User: The target is a bacterial acyl carrier protein: MTFKYIIYIVEGNFINNEHRVMDKLITKYNLIFEEIFKIKVTDENKSRLVYKKYSQWDSLAQMTLIQSIEETFRIMIPFDEMMCIDSYEHGLDYLTDKLK
The starting binder is this antibody Fv: VH: DVQLQESGPSLVKPSQTLSLTCSVTGDSISYGRWSWIRKFPGNRLEYMGFVDLKGKTGYNPSLKSRISITRDTSKNQYYLDLNSVTTEDTATYYCANDFDMYWGQGTLVTVSA VL: DIVLTQSPATLSVTPGNSVSLSCRASQSVKKLLHWYQQKSHESPRLLIKYGKILESGIPSRFSGSGSGTDFTLSINSVETEDFGMYFCQQSSSLPYTFGGGTKLEIK

This is the structural model for those sequences.
Amino acid sequence: MTFKYIIYIVEGNFINNEHRVMDKLITKYNLIFEEIFKIKVTDENKSRLVYKKYSQWDSLAQMTLIQSIEETFRIMIPFDEMMCIDSYEHGLDYLTDKLK
Amino acid sequence: DVQLQESGPSLVKPSQTLSLTCSVTGDSISYGRWSWIRKFPGNRLEYMGFVDLKGKTGYNPSLKSRISITRDTSKNQYYLDLNSVTTEDTATYYCANDFDMYWGQGTLVTVSA
Amino acid sequence: DIVLTQSPATLSVTPGNSVSLSCRASQSVKKLLHWYQQKSHESPRLLIKYGKILESGIPSRFSGSGSGTDFTLSINSVETEDFGMYFCQQSSSLPYTFGGGTKLEIK
């Protein structure tokens, strides 16, 4: 059973398991940002992680981020969907939806 | 800050080739997909085609025998050539980035004898 | 080609009121529908991407909804700077196509 299927099995009334699966997803997602931008992701800085507003998040970093997400979560992100991931928050929303 | 700027002639005679340049600053054309879009009188927009990060092109079938899009990554520029123009090719021509969905200022090209 | 039909063609509104603009696709574009504003003598400005994602720097009075074939751009409490042309664009299938536009004008 892949990580992807574990997330989709845990819908509805299994709140504790959903939190555990979501915590693992967020941990891996944060590590991608932390490695690429050489930062620690915190509740305070998440809102500033915005494509081309955060100074290190340029076009090259975007492509690196997309590739790292694809590799880490074993998904394919079509070219026409890549800019759904234009901020930390929007990227997390996209990933959560994609892994359903 | 990223800017795309179209340049080239504003007047082209029928049967000639329309040639435009898009100069990009603040971003590298080596990443993403870079396109040409035109806006006709009357506000109709037409996606003309693109060149991508591997240099691969894709053209609107309505234009495919007449259109060529090329690039020069060392100059951070990409180009439109539209052959055998007619007065129906009169339009404002925009370069655009399909990835970030931002557009240049646009340049009006009039095709007239 | 995927045809995008925008309605109404012209929408007259008094500043402070809210409006909704419609875009209908001839076949499903899933969520791959984007909204642009174009004011006179300016280039198109991206407002909403992927049906509902507000572009950075765009005021929160703009919102998008819909998926598949039916999409709506909403402007809550229209301001004077909002008047101009609005276009939808699909990126589901090449060639990308655009709607015919809705002109938002002062009543």
Where do they meet?

Model: The site takes in target helix residues S59, L60, M63, F79 through C84 and H90, and loop residues Y51, K52, K53 and D86. All structures and binding effects here are computed, with none measured in a laboratory. Numbering is sequential along each chain, and antibody residues are marked heavy or light. Each mutant is compared with the parent, the best design so far.

User: What does heavy Y31D + light K49M do to binding?

Model: It greatly weakens predicted binding, leaving no reliable pose. In the parent, heavy Y31 rests against target S59 and L60, and light K49 forms a salt bridge with target D86. Aspartate probably suits a leucine neighbor poorly, and methionine cannot pair with an acid, but their effects can't be separated.

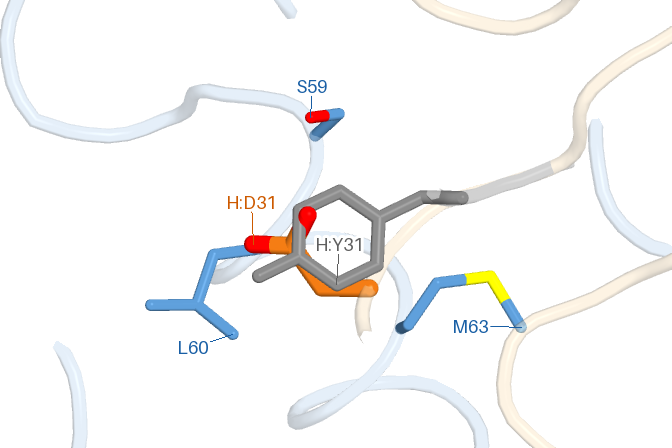
Heavy Y31D near target S59, L60 and M63, with the old side chain gray, the new one orange and the target's residues blue. Only one of the repeated predictions is pictured each time, with dashes for its possible hydrogen bonds; the text follows the consensus of the predictions, so the two can differ.

User: Is the light S56D variant a stronger binder?

Model: No, it is predicted to bind about as well, so the parent stays. The serine only grazes target K53, while aspartate forms a salt bridge with it. Perhaps that pairing merely repays the cost of displacing water.

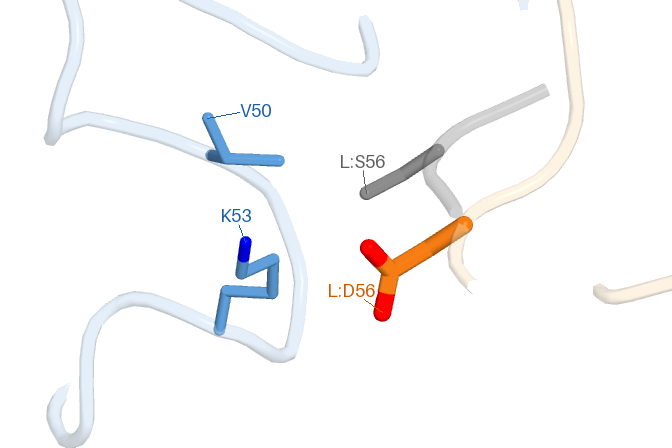
Light S56D beside target V50 and K53.

User: Evaluate light Y50D: better binder, worse binder, or equivalent?

Model: A far worse binder in the prediction, with no dependable pose. This CDR-L2 tyrosine lies across target D80, E81, M83 and C84 and hydrogen-bonds to the backbone of D80 and M83. Aspartate likely loses that coverage while bringing negative charge to an acidic stretch.

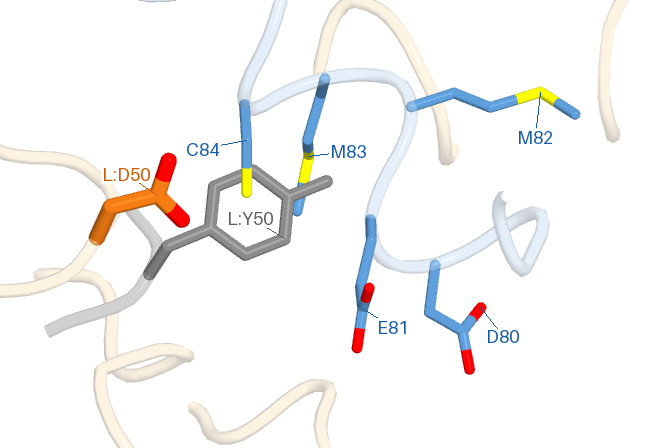
Light Y50D beside target D80 through C84.

User: Does light Y50H + Y96D make this a weaker binder?

Model: Yes, it is modelled as weaker, and its pose is uncertain. Histidine has less reach than light Y50. Light Y96 hydrogen-bonds to target D80, which an aspartate would probably repel. Either change could be responsible.

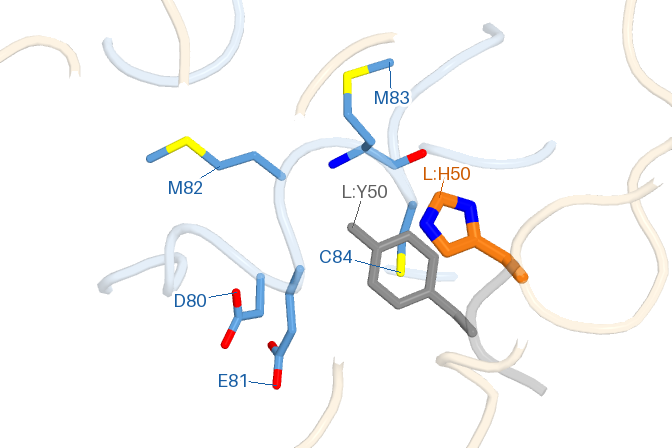
Light Y50H beside target D80 through C84.

User: What does heavy Y31I do to binding?

Model: It strengthens predicted binding and becomes the parent. Isoleucine touches target S59 and L60 just as tyrosine does, so the contacts don't explain the gain. A branched aliphatic side chain may simply fit better against the leucine.

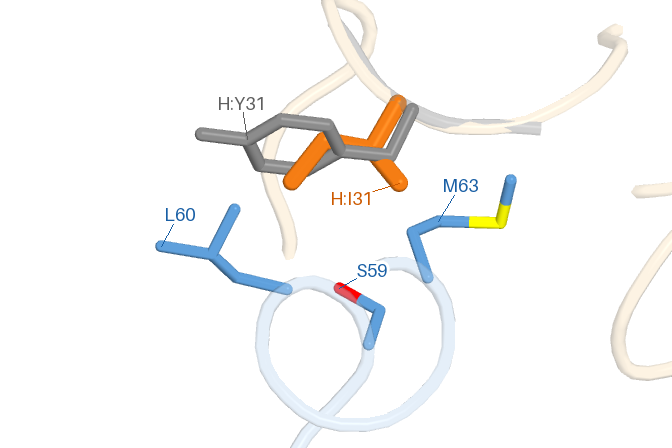
Heavy Y31I near target S59, L60 and M63.

User: Is the light I53Y + S92G variant a stronger binder?

Model: Yes, it is predicted to be stronger, and both changes carry forward. Light I53 only brushes the target, whereas tyrosine reaches target C84 and H90 and hydrogen-bonds to D93. Light K52 also gains a salt bridge with target D93, while light Y50 loses contact with E81. Light 92 makes no steady contact either way, so the tyrosine is the likelier cause, though it isn't isolated.

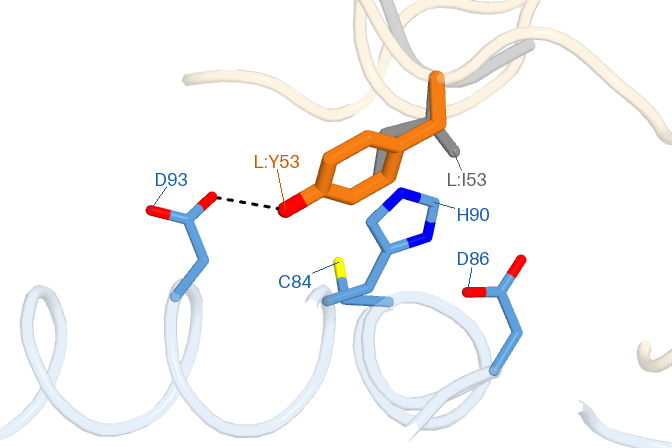
Light I53Y near target C84, D86, H90 and D93.

User: Evaluate light G51A: better, worse, or equivalent?

Model: Equivalent, by the prediction, so the parent stays. Neither glycine nor alanine engages the target steadily from this CDR-L2 position.

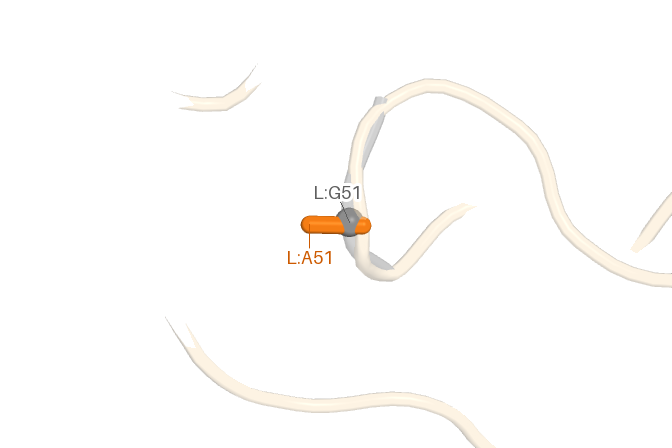
Light G51A, with no target residue close enough to draw.

User: Does heavy F99E + D100N make this a weaker binder?

Model: Yes, it is predicted to be much weaker, with no credible pose. In CDR-H3, heavy F99 nestles among target Q62, M63, F79, M82 and M83, while heavy D100 hydrogen-bonds to target Y51 and pairs with K52. The mutant puts charge at a greasy patch and removes it from a salt bridge, and both plausibly hurt.

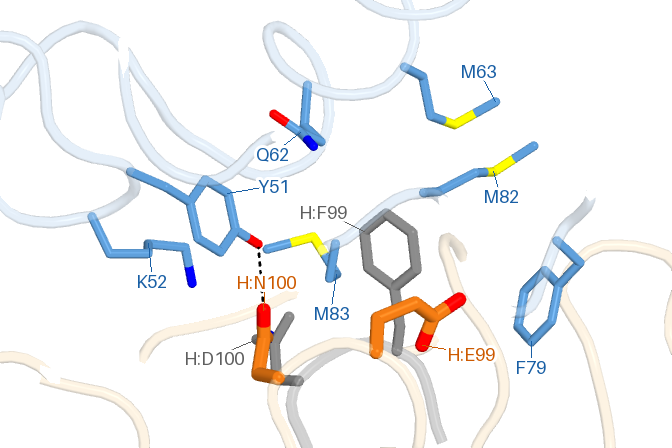
Heavy F99E + D100N among target Y51, K52, Q62, M63, F79, M82 and M83.

User: What does heavy D98E + light K30R do to binding?

Model: Nothing notable; predicted binding holds steady and the parent stays. Heavy 98 touches target F79 as either acid. Light R30 forms a salt bridge with target E81 that the lysine lacks, and heavy D100 settles against target K52, yet there is no net benefit.

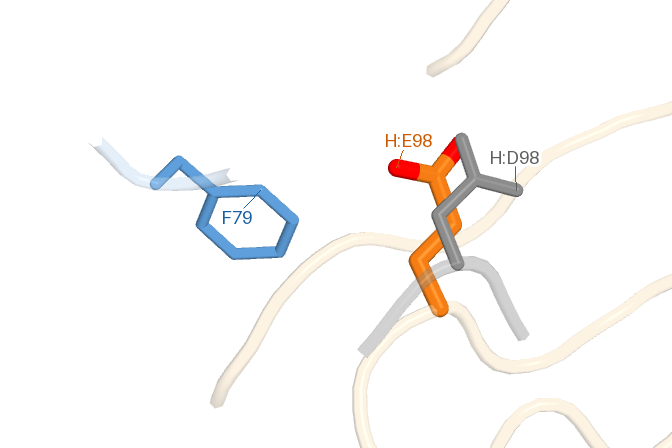
Heavy D98E beside target F79.

User: Is the heavy D98E + light Y96K variant a stronger binder?

Model: Yes, it is computed to be stronger and becomes the parent. Light K96 replaces the tyrosine's hydrogen bond to target D80 with a salt bridge. Heavy E98 still touches target F79 but sits near the like-charged D80, and light L32 loses contact with D80. Since heavy D98E brings no gain in the previous pairing, the lysine is the probable cause, though it is not tested alone.

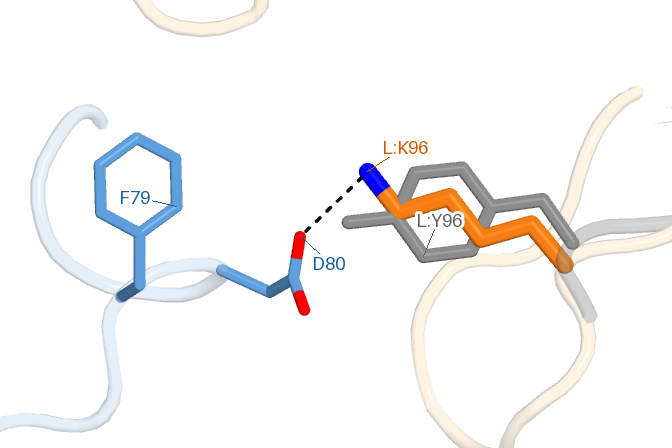
Light Y96K near target F79 and D80.

User: Evaluate heavy I31A: better, worse, or equivalent?

Model: Worse in the prediction, so isoleucine stays. Alanine still touches target S59 and L60 but presumably buries less surface. Size can't be the whole story, since isoleucine also beats the larger tyrosine.

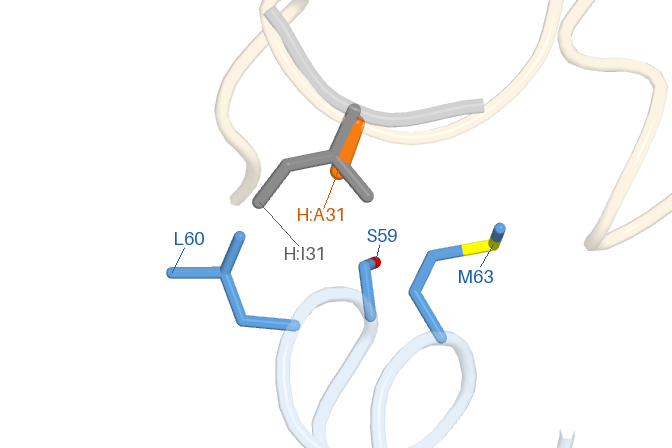
Heavy I31A near target S59, L60 and M63.

User: Does light Y53D make this a weaker binder?

Model: Yes, weaker binding is predicted. The tyrosine leans on target H90 and hydrogen-bonds to D93, while aspartate hardly reaches H90 and loses the bond. A short acid seems ill suited to a surface with its own acid nearby.

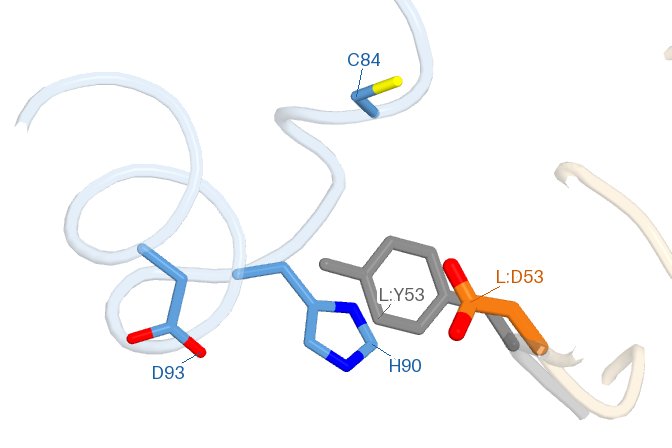
Light Y53D near target C84, H90 and D93.

User: What does heavy R33F + light Y53I do to binding?

Model: It sharply weakens predicted binding, and no trustworthy pose emerges. In the parent, heavy R33 lies against target F79 and forms a salt bridge with D80, which phenylalanine cannot do. Light 53 also gives up the ring that reaches target H90. Earlier parents hold a pose with that isoleucine, which casts suspicion on losing the arginine.

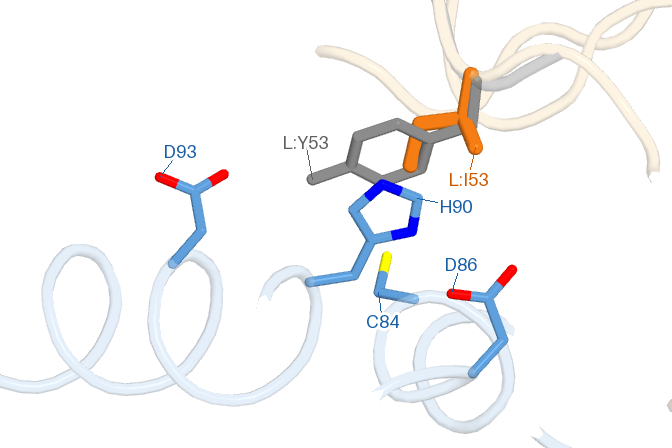
Light Y53I near target C84, D86, H90 and D93, with the mutant laid onto the parent's pose.

User: Is the heavy R33N + light S91A variant a stronger binder?

Model: No, it is modelled as weaker. Heavy N33 keeps contact with target F79 but loses the salt bridge to D80. Light 91 touches target D80 as either residue, and light S56 loses a hydrogen bond to target K53. The missing positive charge is a plausible cause, but it isn't isolated.

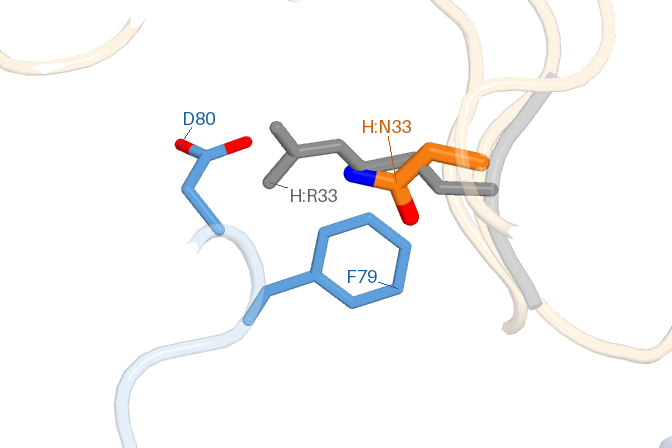
Heavy R33N beside target F79 and D80.

User: Evaluate heavy L53Y + F99L + light K30R + E55Q: better, worse, or equivalent?

Model: Better in the prediction, and all four carry forward. Heavy Y53 settles against target M63, which the leucine only skims. Heavy L99 keeps target M63, F79 and M83 but gives up Q62 and M82, so that patch appears to accept an aliphatic residue. Light R30 gains a salt bridge with target E81, and light 55 has no steady contact either way. No single change can take the credit.

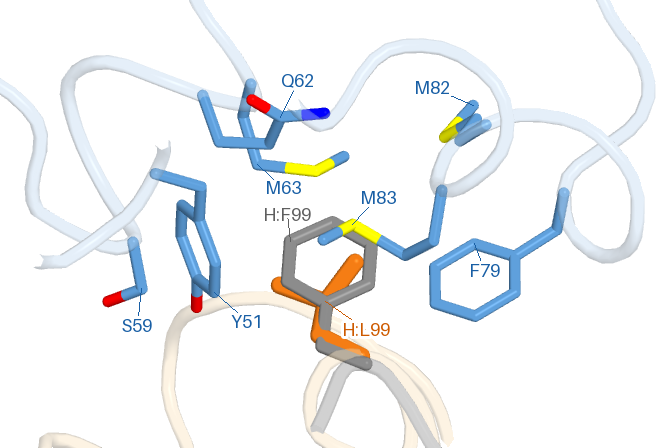
Heavy F99L among target Y51, S59, Q62, M63, F79, M82 and M83.

User: Does heavy I31Y + R33V + light Y53H + K96H make this a weaker binder?

Model: Yes, it is predicted to be far weaker, without a convincing pose. It replaces both heavy R33 and light K96, which pair with target D80, and alters the residues facing target L60 and H90. Leaving D80 without those partners probably matters, though the other changes may contribute.

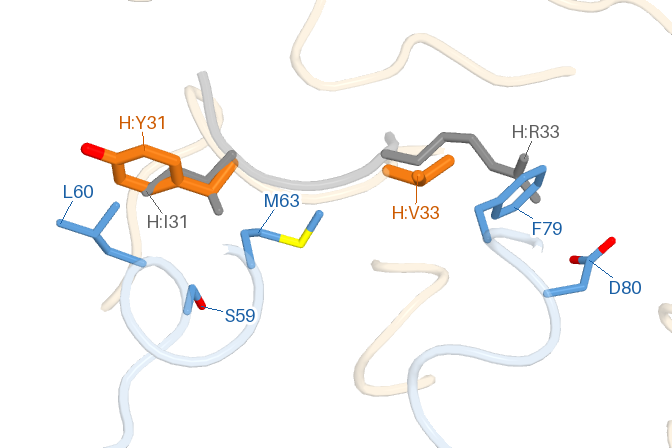
Heavy I31Y + R33V near target S59, L60, M63, F79 and D80.

User: What does heavy D27E do to binding?

Model: Predicted binding holds steady, so the parent stays. Both acids form a salt bridge with target K52 and a hydrogen bond to S59, suggesting that either length serves.

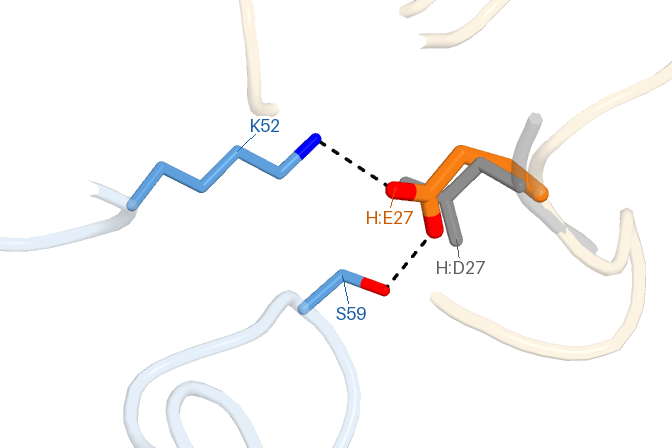
Heavy D27E beside target K52 and S59.

User: Is the heavy G32R + R33E variant a stronger binder?

Model: No, it is computed to be much weaker, and the pose shifts. Heavy G32 only grazes target F79, while arginine there hydrogen-bonds to target Y51 and S59. Heavy E33 still touches target F79 but loses the salt bridge to D80. Light R30 now pairs with target D80, and light K52 with target D93 and D97, but heavy Y53 and L99 both leave target M63. The new polar contacts apparently don't make up for the lost pairing and hydrophobic fit.

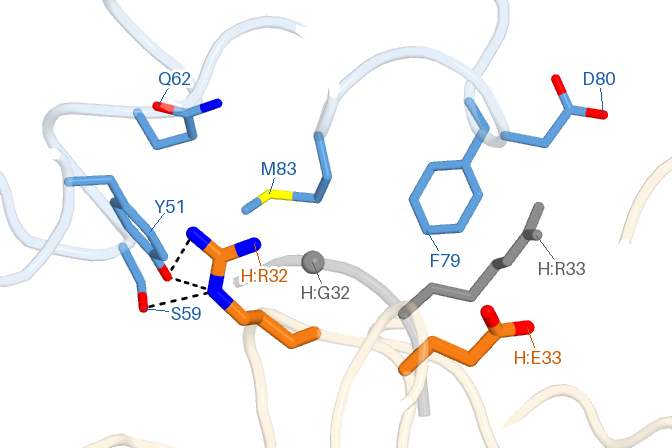
Heavy G32R + R33E near target Y51, S59, Q62, F79, D80 and M83.

User: Which design comes out best?

Model: The current parent, predicted to bind far better than the start, with a confidently modelled interface. It carries heavy Y31I + L53Y + D98E + F99L and light K30R + I53Y + E55Q + S92G + Y96K.
Its sequence is: VH: DVQLQESGPSLVKPSQTLSLTCSVTGDSISIGRWSWIRKFPGNRLEYMGFVDYKGKTGYNPSLKSRISITRDTSKNQYYLDLNSVTTEDTATYYCANELDMYWGQGTLVTVSA VL: DIVLTQSPATLSVTPGNSVSLSCRASQSVRKLLHWYQQKSHESPRLLIKYGKYLQSGIPSRFSGSGSGTDFTLSINSVETEDFGMYFCQQSGSLPKTFGGGTKLEIK

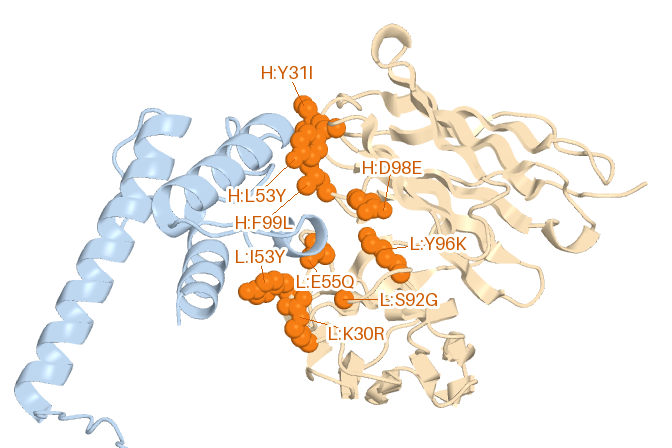
The final complex, with the target pale blue, the binder pale orange and side chains that differ from the start as orange spheres.

User: What does this target want from a binder?

Model: The predictions favor hydrophobic contact beside well-placed charge. Target M63, F79 and M83 take a nonpolar residue at heavy 99, with heavy Y53 alongside M63, and target S59 and L60 prefer isoleucine at heavy 31 to tyrosine or alanine. Tyrosine is favored at light 50, across target D80 to C84, and at light 53, against target H90.

Target D80 favors positive partners at heavy 33 and light 96. The best design also keeps acids at heavy 27 and 100 for target K52, and light K49 for target D86, although these charges are never removed on their own. Extra salt bridges to target K53 or E81 show no clear benefit by themselves.

The predictions argue against acids at light 50 or 53 and against shrinking heavy 31. Acids at heavy 31 or 99 and replacements of heavy R33 also look best avoided, though that evidence comes only from combined changes.